Designing a nanobody against kinesin light chain

The target is a plant kinesin light chain from Petrosaviidae, possibly just one domain of it.

Target sequence: MSKDPKDQSVLMLHLAVTLYHLRQDEEAEKLALEVVQVREESFGKKSLPVGEALDCLVSIQTRLEREDSGILANLKRILSIQEELGCRNEEILTTLKKLLFYVNKMGLKDEKPALQRRLHYLKTRLKQRIPV

Starting nanobody: QVQLQESGGGLVQAGGSLRLSCAVSGSISSIDILGWYRQAPGKQREFVASITSDGDTLYRDSVKGRFTISRDNAKNTVYLQMNSLKPEDTAVYYCNAENLTATNPKDRYSYWGQGTQVTVSS

Folding the sequences together gives this model.
Amino acid sequence: MSKDPKDQSVLMLHLAVTLYHLRQDEEAEKLALEVVQVREESFGKKSLPVGEALDCLVSIQTRLEREDSGILANLKRILSIQEELGCRNEEILTTLKKLLFYVNKMGLKDEKPALQRRLHYLKTRLKQRIPV
Amino acid sequence: QVQLQESGGGLVQAGGSLRLSCAVSGSISSIDILGWYRQAPGKQREFVASITSDGDTLYRDSVKGRFTISRDNAKNTVYLQMNSLKPEDTAVYYCNAENLTATNPKDRYSYWGQGTQVTVSS
């Protein structure tokens, strides 16, 4: 009878994604926020499952045109998780591109050069380290 | 190509039962989530129930205790047992299958059946 919150959060995230495809974005957001909370409690705030839920939430909130500062904060959380847990460079690059978009949009001049350098470095590393 | 075929819909009196089936066919190597959605005329399509390959389930609150989702992985078939049916359960019921790999909504692919009509009369 007891339902494991970790397993339930998988079904809930998939539902949020389906609601997003059905253009029911506000319901999708509500559910994605709940998934983030459940996963923070179940796996810890700096965990891959939280990062995955946050990435889904950012996509939904971007289409809903939610507050830029909130979306930026969530992207910074995603990047922190990805770098600490050693995610693939391609995933980190995608997050950096999203971060740079919002930094430009918000006029955050002091943050822009460091992000551009990190993004360039990662692009260069990916071209140079293509495995055989 | 993935195809979903629903069956088992029909007309039933309030308080009655129906069992819906959805056969999944085609080149599907990693369908993890199967589910049922429904849509009444003039309303948005709404979630009813979903199930993972491991048997974990999620239900819309209004159907908990009345509906049971189950799946037969060997047959690639999902079922919805619908008990204690009410007129508000009247809708076209759609089977849904989703691939494993994407948490980003823009990268997600969903497969839908064509639907089966369920009509609950008072």
């Amino acid at each position: 009878m007891s339902k494991d919150p970790k397993d339930q959060s998988v079904l809930m995230l998939h539902l949020a994604v389906t609601l997003y495809h059905l253009r029911q974005d506000e319901e999708a957001e509500k559910l994605a926020l709940e998934v983030v909370q459940v996963r923070e409690e179940s796996f810890g705030k700096k965990s891959l499952p939280v990062g995955e839920a946050l990435d889904c939430l950012v996509s939904i909130q971007t289409r809903l045109e939610r507050e830029d500062s909130g979306i930026l904060a969530n992207l910074k959380r995603i990047l922190s998780i990805q770098e600490e847990l050693g995610c693939r460079n391609e995933e980190i690059l995608t997050t950096l591109k999203k971060l740079l978009f919002y930094v430009n949009k918000m006029g955050l001049k002091d943050e822009k050069p460091a992000l551009q350098r990190r993004l360039h470095y990662l692009k260069t590393r990916l071209k140079q380290r293509i495995p055989v | 190509q993935v195809q979903l075929q629903e069956s088992g819909g029909g007309l039933v009196q309030a308080g009655g039962s129906l069992r819906l089936s959805c056969a999944v066919s085609g080149s599907i190597s990693s369908i993890d989530i199967l589910g049922w959605y429904r849509q009444a005329p003039g309303k948005q399509r709404e979630f009813v129930a979903s199930i993972t390959s491991d048997g974990d389930t999620l239900y819309r609150d209004s159907v908990k205790g009345r509906f049971t989702i189950s799946r037969d992985n060997a047959k690639n078939t999902v079922y919805l047992q619908m008990n204690s049916l009410k007129p508000e359960d009247t809708a076209v019921y759609y089977c849904n299958a989703e691939n494993l790999t994407a948490t980003n909504p823009k990268d997600r692919y969903s497969y839908w059946g064509q639907g089966t009509q369920v009509t609950v009369s008072s």

The site is mostly helical. The target's L11, M12, L15 and L22 offer hydrophobic surface, with D7, Q8, H14, T18 and H21 supplying polar groups nearby. The starting binder meets it with its three CDR loops and part of its framework. Numbering runs sequentially along each chain.

All structures and effects here are model predictions, and none has been checked by experiment. Each mutant carries two changes to the binder and is compared with the reference, the best design up to that point.

What happens with L to R at position 58 and Y to R at position 59?

Result: Predicted binding is greatly reduced, and no reliable pose emerges. In CDR2, L58 lies against the target's L11 and M12, while Y59 has no lasting contact. A charged arginine probably suits that greasy patch poorly, though either change could be responsible.

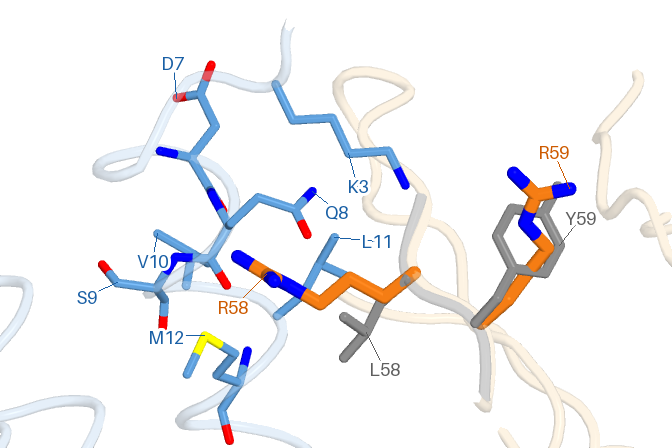
Arginines at binder positions 58 and 59, overlaid on the earlier pose near target L11 and M12, with old side chains gray, new ones orange and target residues blue. Each close-up shows one of several predicted models, with close polar atoms joined by dashes; the text goes by what most predictions agree on, which may be fewer bonds.

How about T to D at position 52 and P to G at position 105?

Result: This mutant is expected to be a much weaker binder, with no dependable placement. T52 in CDR2 rests on the target's L11, and P105 in CDR3 on its V17, Y20 and C56. Aspartate brings charge beside a leucine, and glycine may loosen the loop.

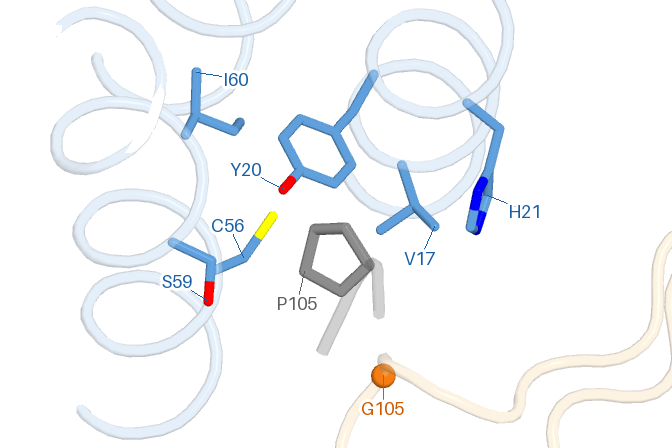
P to G at position 105, overlaid on the earlier pose near target V17, Y20 and C56.

What do T to P at position 103 and P to K at position 105 do?

Result: Predicted binding is improved, and this mutant becomes the reference. T103 only grazes the target's E52, but in a shifted pose P103 meets its V17, Y20, C56 and S59. K105 holds no steady contact, and the binder's R108 loses its hold on target H14. The new proline appears to take over the old one's job.

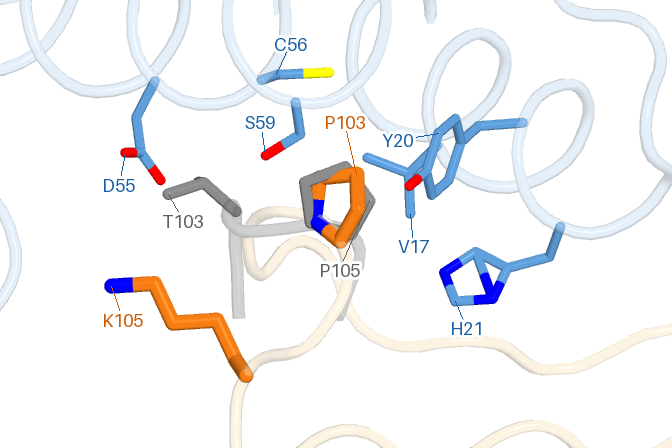
The changes at positions 103 and 105 near target V17, Y20, C56 and S59, with the old binder overlaid on the new pose.

What follows from I to F at position 51 and T to V at position 57?

Result: The mutant comes out far behind in the prediction, without a trustworthy pose. I51 only brushes the target's L11, and T57 hydrogen-bonds through its backbone to target Q8. Valine keeps that backbone, so altered CDR2 shape is a possible cause.

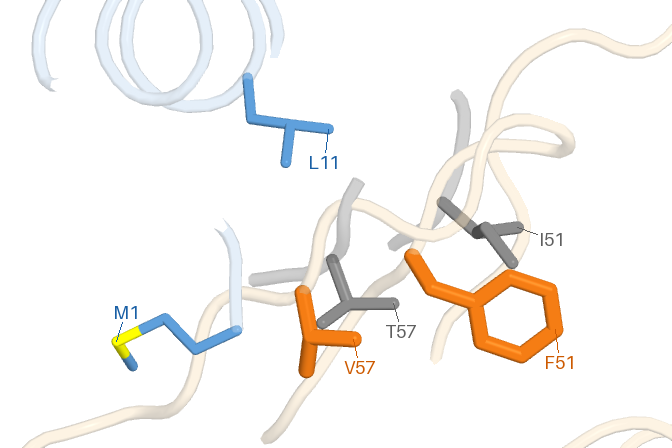
I to F at position 51 and T to V at position 57, near target M1 and L11.

And I to L at position 33 with D to E at position 56?

Result: The pair is predicted to be very harmful. I33 in CDR1 touches the target's L11 and H14, whereas leucine keeps only H14. Glutamate gains a hydrogen bond to target S2 but, like aspartate, sits near the similarly charged D7. The pose shifts, and new CDR3 contacts with target V17 and H21 apparently do not compensate.

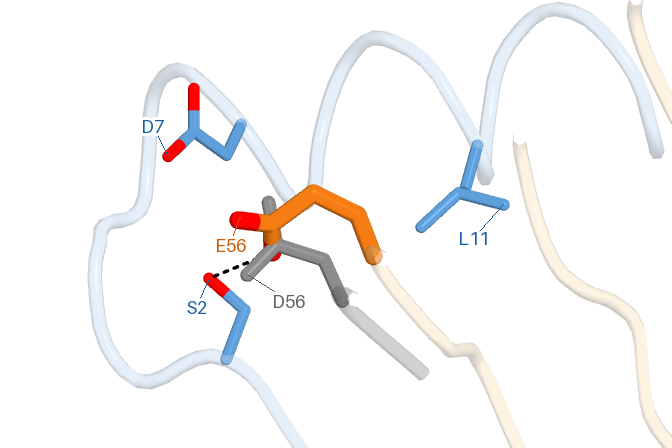
D to E at position 56, near target S2, D7 and L11.

What about I to A at position 33 and P to A at position 103?

Result: A much weaker binder is expected. A33 no longer reaches the target's L11, and A103 gives up all of the proline's packing. The binder's E98 gains contact with target T18, but the two losses probably outweigh it.

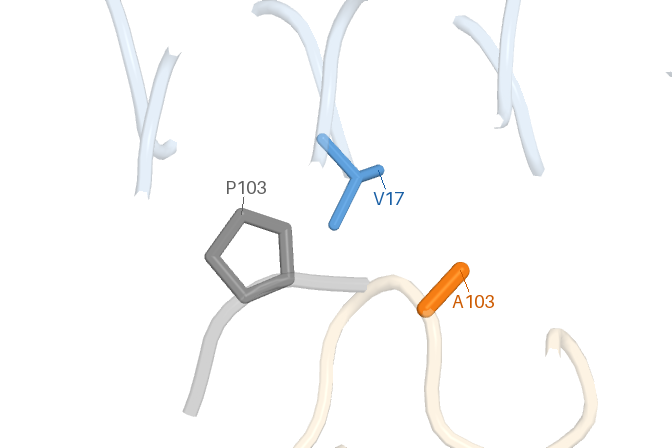
P to A at position 103 near target V17, with the old binder overlaid on the new pose.

How do A to I at position 102 and P to S at position 103 fare?

Result: Predicted binding is essentially unchanged, and the reference stays. Serine loses the proline's contacts and merely skims the target's D55. Isoleucine settles on target L13 and H14, where alanine only grazed D55, so gain and loss may cancel.

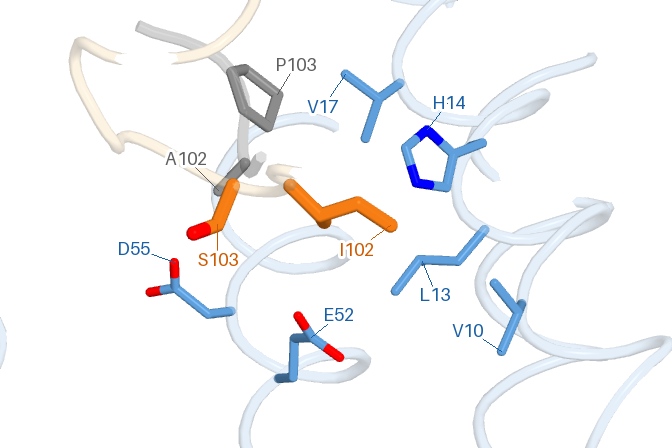
The changes at positions 102 and 103 near target L13, H14 and D55, with the old binder overlaid on the new pose.

What comes of A to L at position 102 and R to G at position 108?

Result: Predicted binding drops sharply, leaving no credible pose. In the reference, R108 lies against the target's H21 and hydrogen-bonds to it. Glycine removes that side chain and adds flexibility, though the larger leucine could also disturb CDR3.

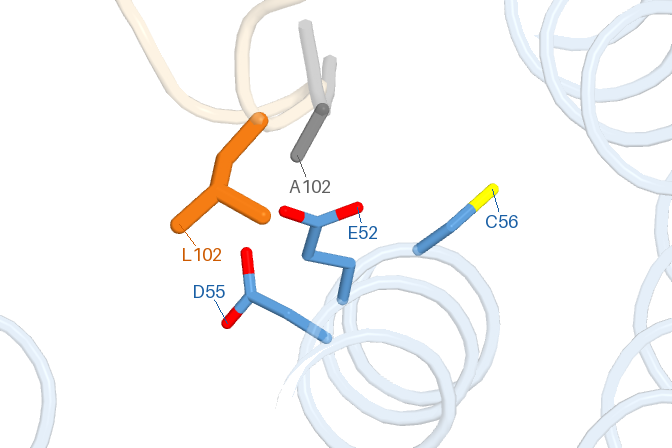
A to L at position 102, near target E52, D55 and C56.

What is the effect of E to L at position 98 and K to A at position 106?

Result: The mutant comes out ahead in the prediction and is the new reference. E98 has a backbone-mediated hydrogen bond with the target's H14, while leucine only lightly touches H14 and T18. Position 106 has no steady contact either way. The contacts do not explain the gain, though shedding charge near the interface might help.

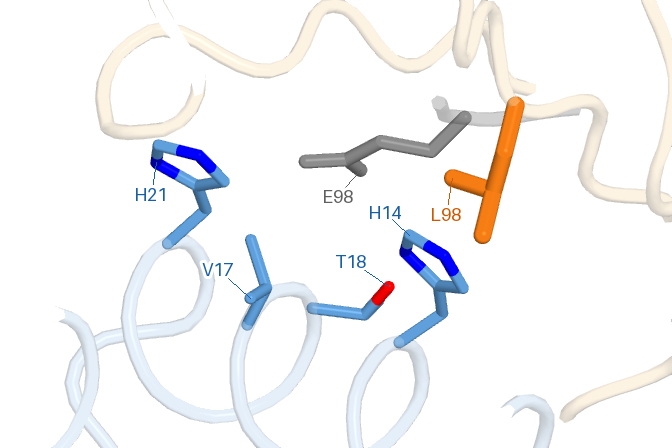
E to L at position 98, near target H14 and T18.

How about T to Y at position 52 and R to G at position 108?

Result: These changes are predicted to be very harmful. Tyrosine keeps the threonine's contact with target L11 and adds V10. R108 barely reaches target H21, whereas G108, A106 and S110 of the mutant all hydrogen-bond to it. The added contacts leave the loss unexplained, though a looser CDR3 is one possibility.

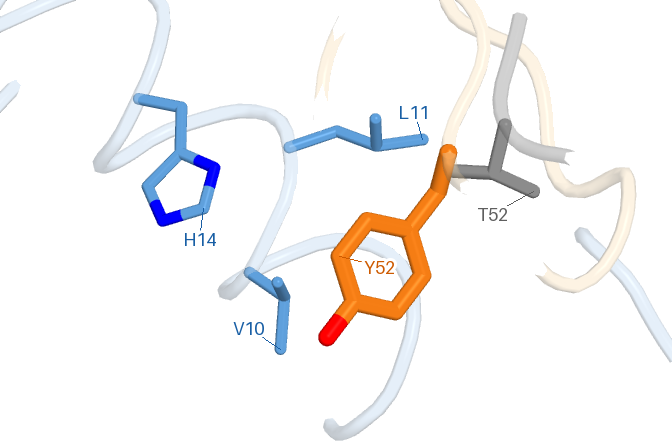
T to Y at position 52, near target V10, L11 and H14.

What happens with I to L at position 33 and G to N at position 55?

Result: Predicted binding is again greatly reduced. Leucine once more keeps the target's H14 and loses L11, suggesting that isoleucine's branching fits better. Position 55 makes no lasting contact, but replacing its glycine could strain CDR2.

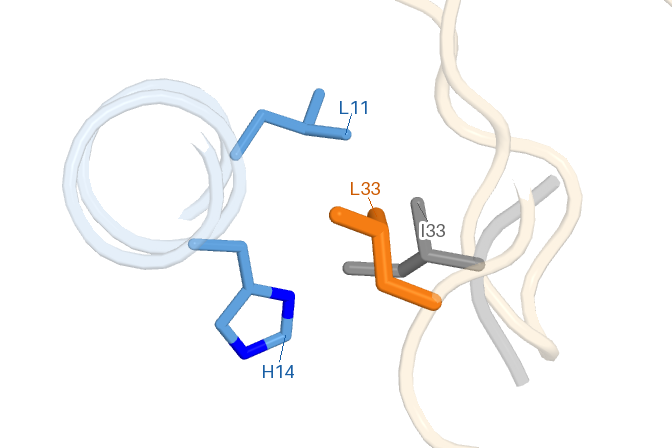
I to L at position 33, near target L11 and H14.

And L to W at position 58 with A to L at position 106?

Result: This mutant falls far behind in the prediction. Tryptophan keeps the target's L11 and M12 and adds Q8. Unlike alanine, L106 reaches target V17 and Y20, with a backbone hydrogen bond to H21. The contacts do not account for the drop, although the extra bulk may fit badly.

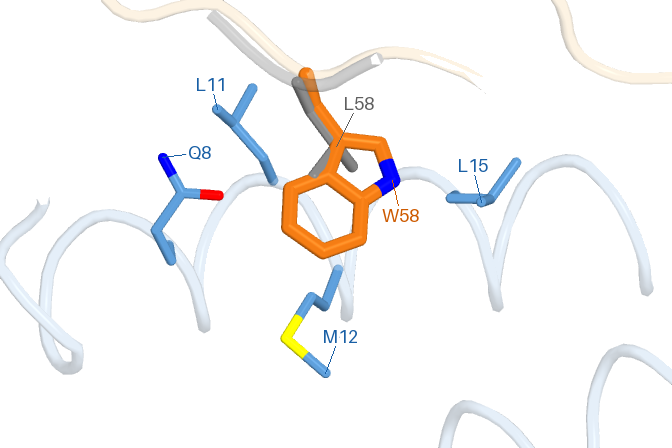
L to W at position 58, near target Q8, L11 and M12.

What do S to I at position 50 and D to T at position 56 bring?

Result: The mutant is expected to bind much more weakly. Threonine removes the like-charge pairing with target D7. Both new side chains press on target L11, which S50 only grazed, but the pose shifts and the binder's I33 loses that leucine. They may be crowding it out.

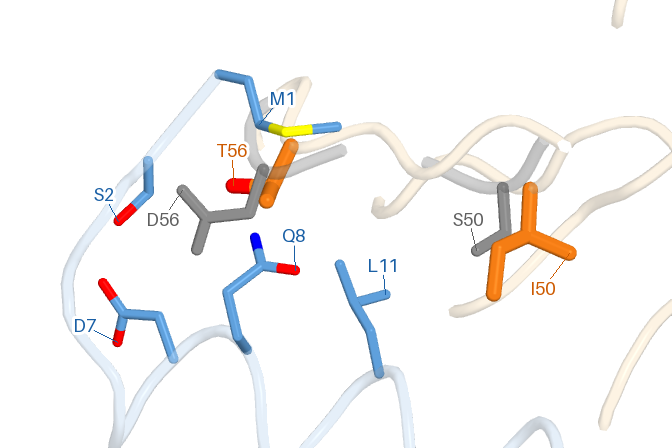
S to I at position 50 and D to T at position 56, near target D7 and L11.

What about T to R at position 52 and L to V at position 58?

Result: Predicted binding is heavily reduced, and the binder takes a different pose. R52 finds no steady partner, and V58 lands on the target's L108. Both positions previously covered target L11, which plausibly anchors the original pose.

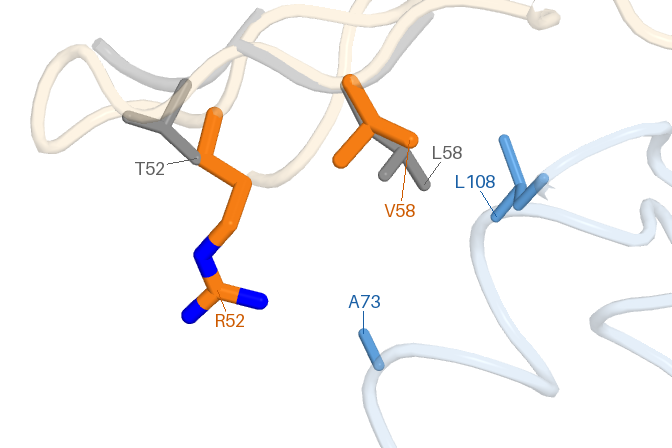
The changes at positions 52 and 58, with target A73 and L108 drawn and the old binder overlaid on the new pose.

How do L to I at position 98 and K to P at position 105 fare?

Result: This mutant is expected to be a stronger binder and replaces the reference. Isoleucine sits against the target's H14, which leucine only brushed. Proline meets target E52, D55 and C56, where lysine had no stable contact. The binder's A106 and S110 gain hydrogen bonds to target H21 and T18 respectively, perhaps because two prolines now steady CDR3.

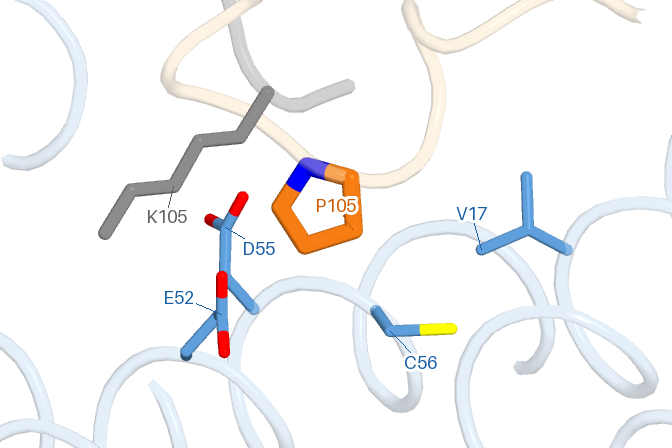
K to P at position 105, near target E52, D55 and C56.

What follows from T to M at position 57 and L to W at position 58?

Result: Predicted binding is reduced, so the reference stands. Methionine trades the backbone hydrogen bond with target Q8 for contact with M1. Tryptophan again adds target Q8 to L11 and M12. The lost bond or the larger ring could be the cause.

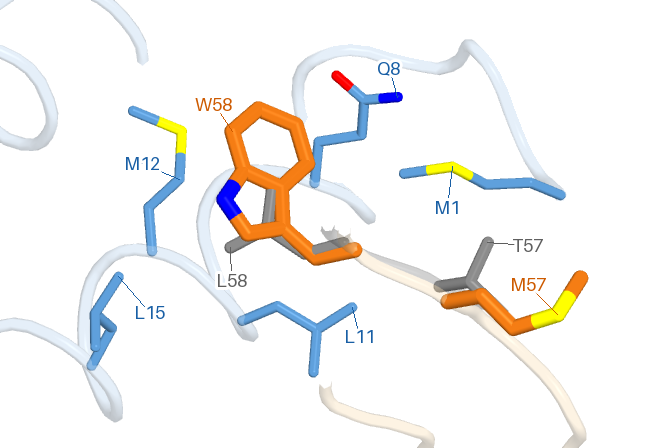
T to M at position 57 and L to W at position 58, near target M1, Q8, L11 and M12.

The best design carries three net changes: E to I at position 98, T to P at position 103 and K to A at position 106, with the original P105 restored. It comes out far ahead of the start in the prediction, with a confidently modelled interface.

Final nanobody: QVQLQESGGGLVQAGGSLRLSCAVSGSISSIDILGWYRQAPGKQREFVASITSDGDTLYRDSVKGRFTISRDNAKNTVYLQMNSLKPEDTAVYYCNAINLTAPNPADRYSYWGQGTQVTVSS

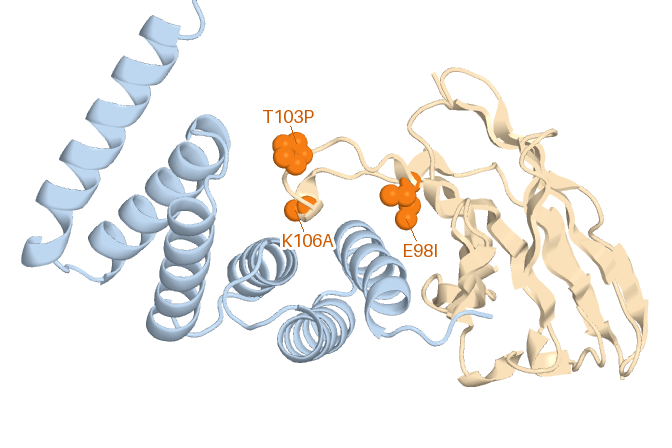
The final complex, with the target pale blue, the binder pale orange and side chains that differ from the start as orange spheres.

What does this target want from a binder? Since changes come in pairs, single-position preferences are inferences. The predictions favor modest, uncharged side chains around the target's L11, namely the binder's I33, T52 and L58, with T57 bonding through its backbone to target Q8. The framework aromatics Y37, F47 and W112, never varied, cover the target's L15, T18 and L22.

In CDR3, the predictions favor a branched hydrophobic residue at 98 against target H14, prolines at 103 and 105, now on target E91 and the E52, D55 and C56 patch respectively, and alanine at 106. The binder's R108 ends up hydrogen-bonded to target H14 and salt-bridged to target E52. The predictions count against new charge or bulk around target L11, replacing the binder's I33, and glycine at binder positions 105 or 108. Extra contacts alone are no guarantee of better predicted binding.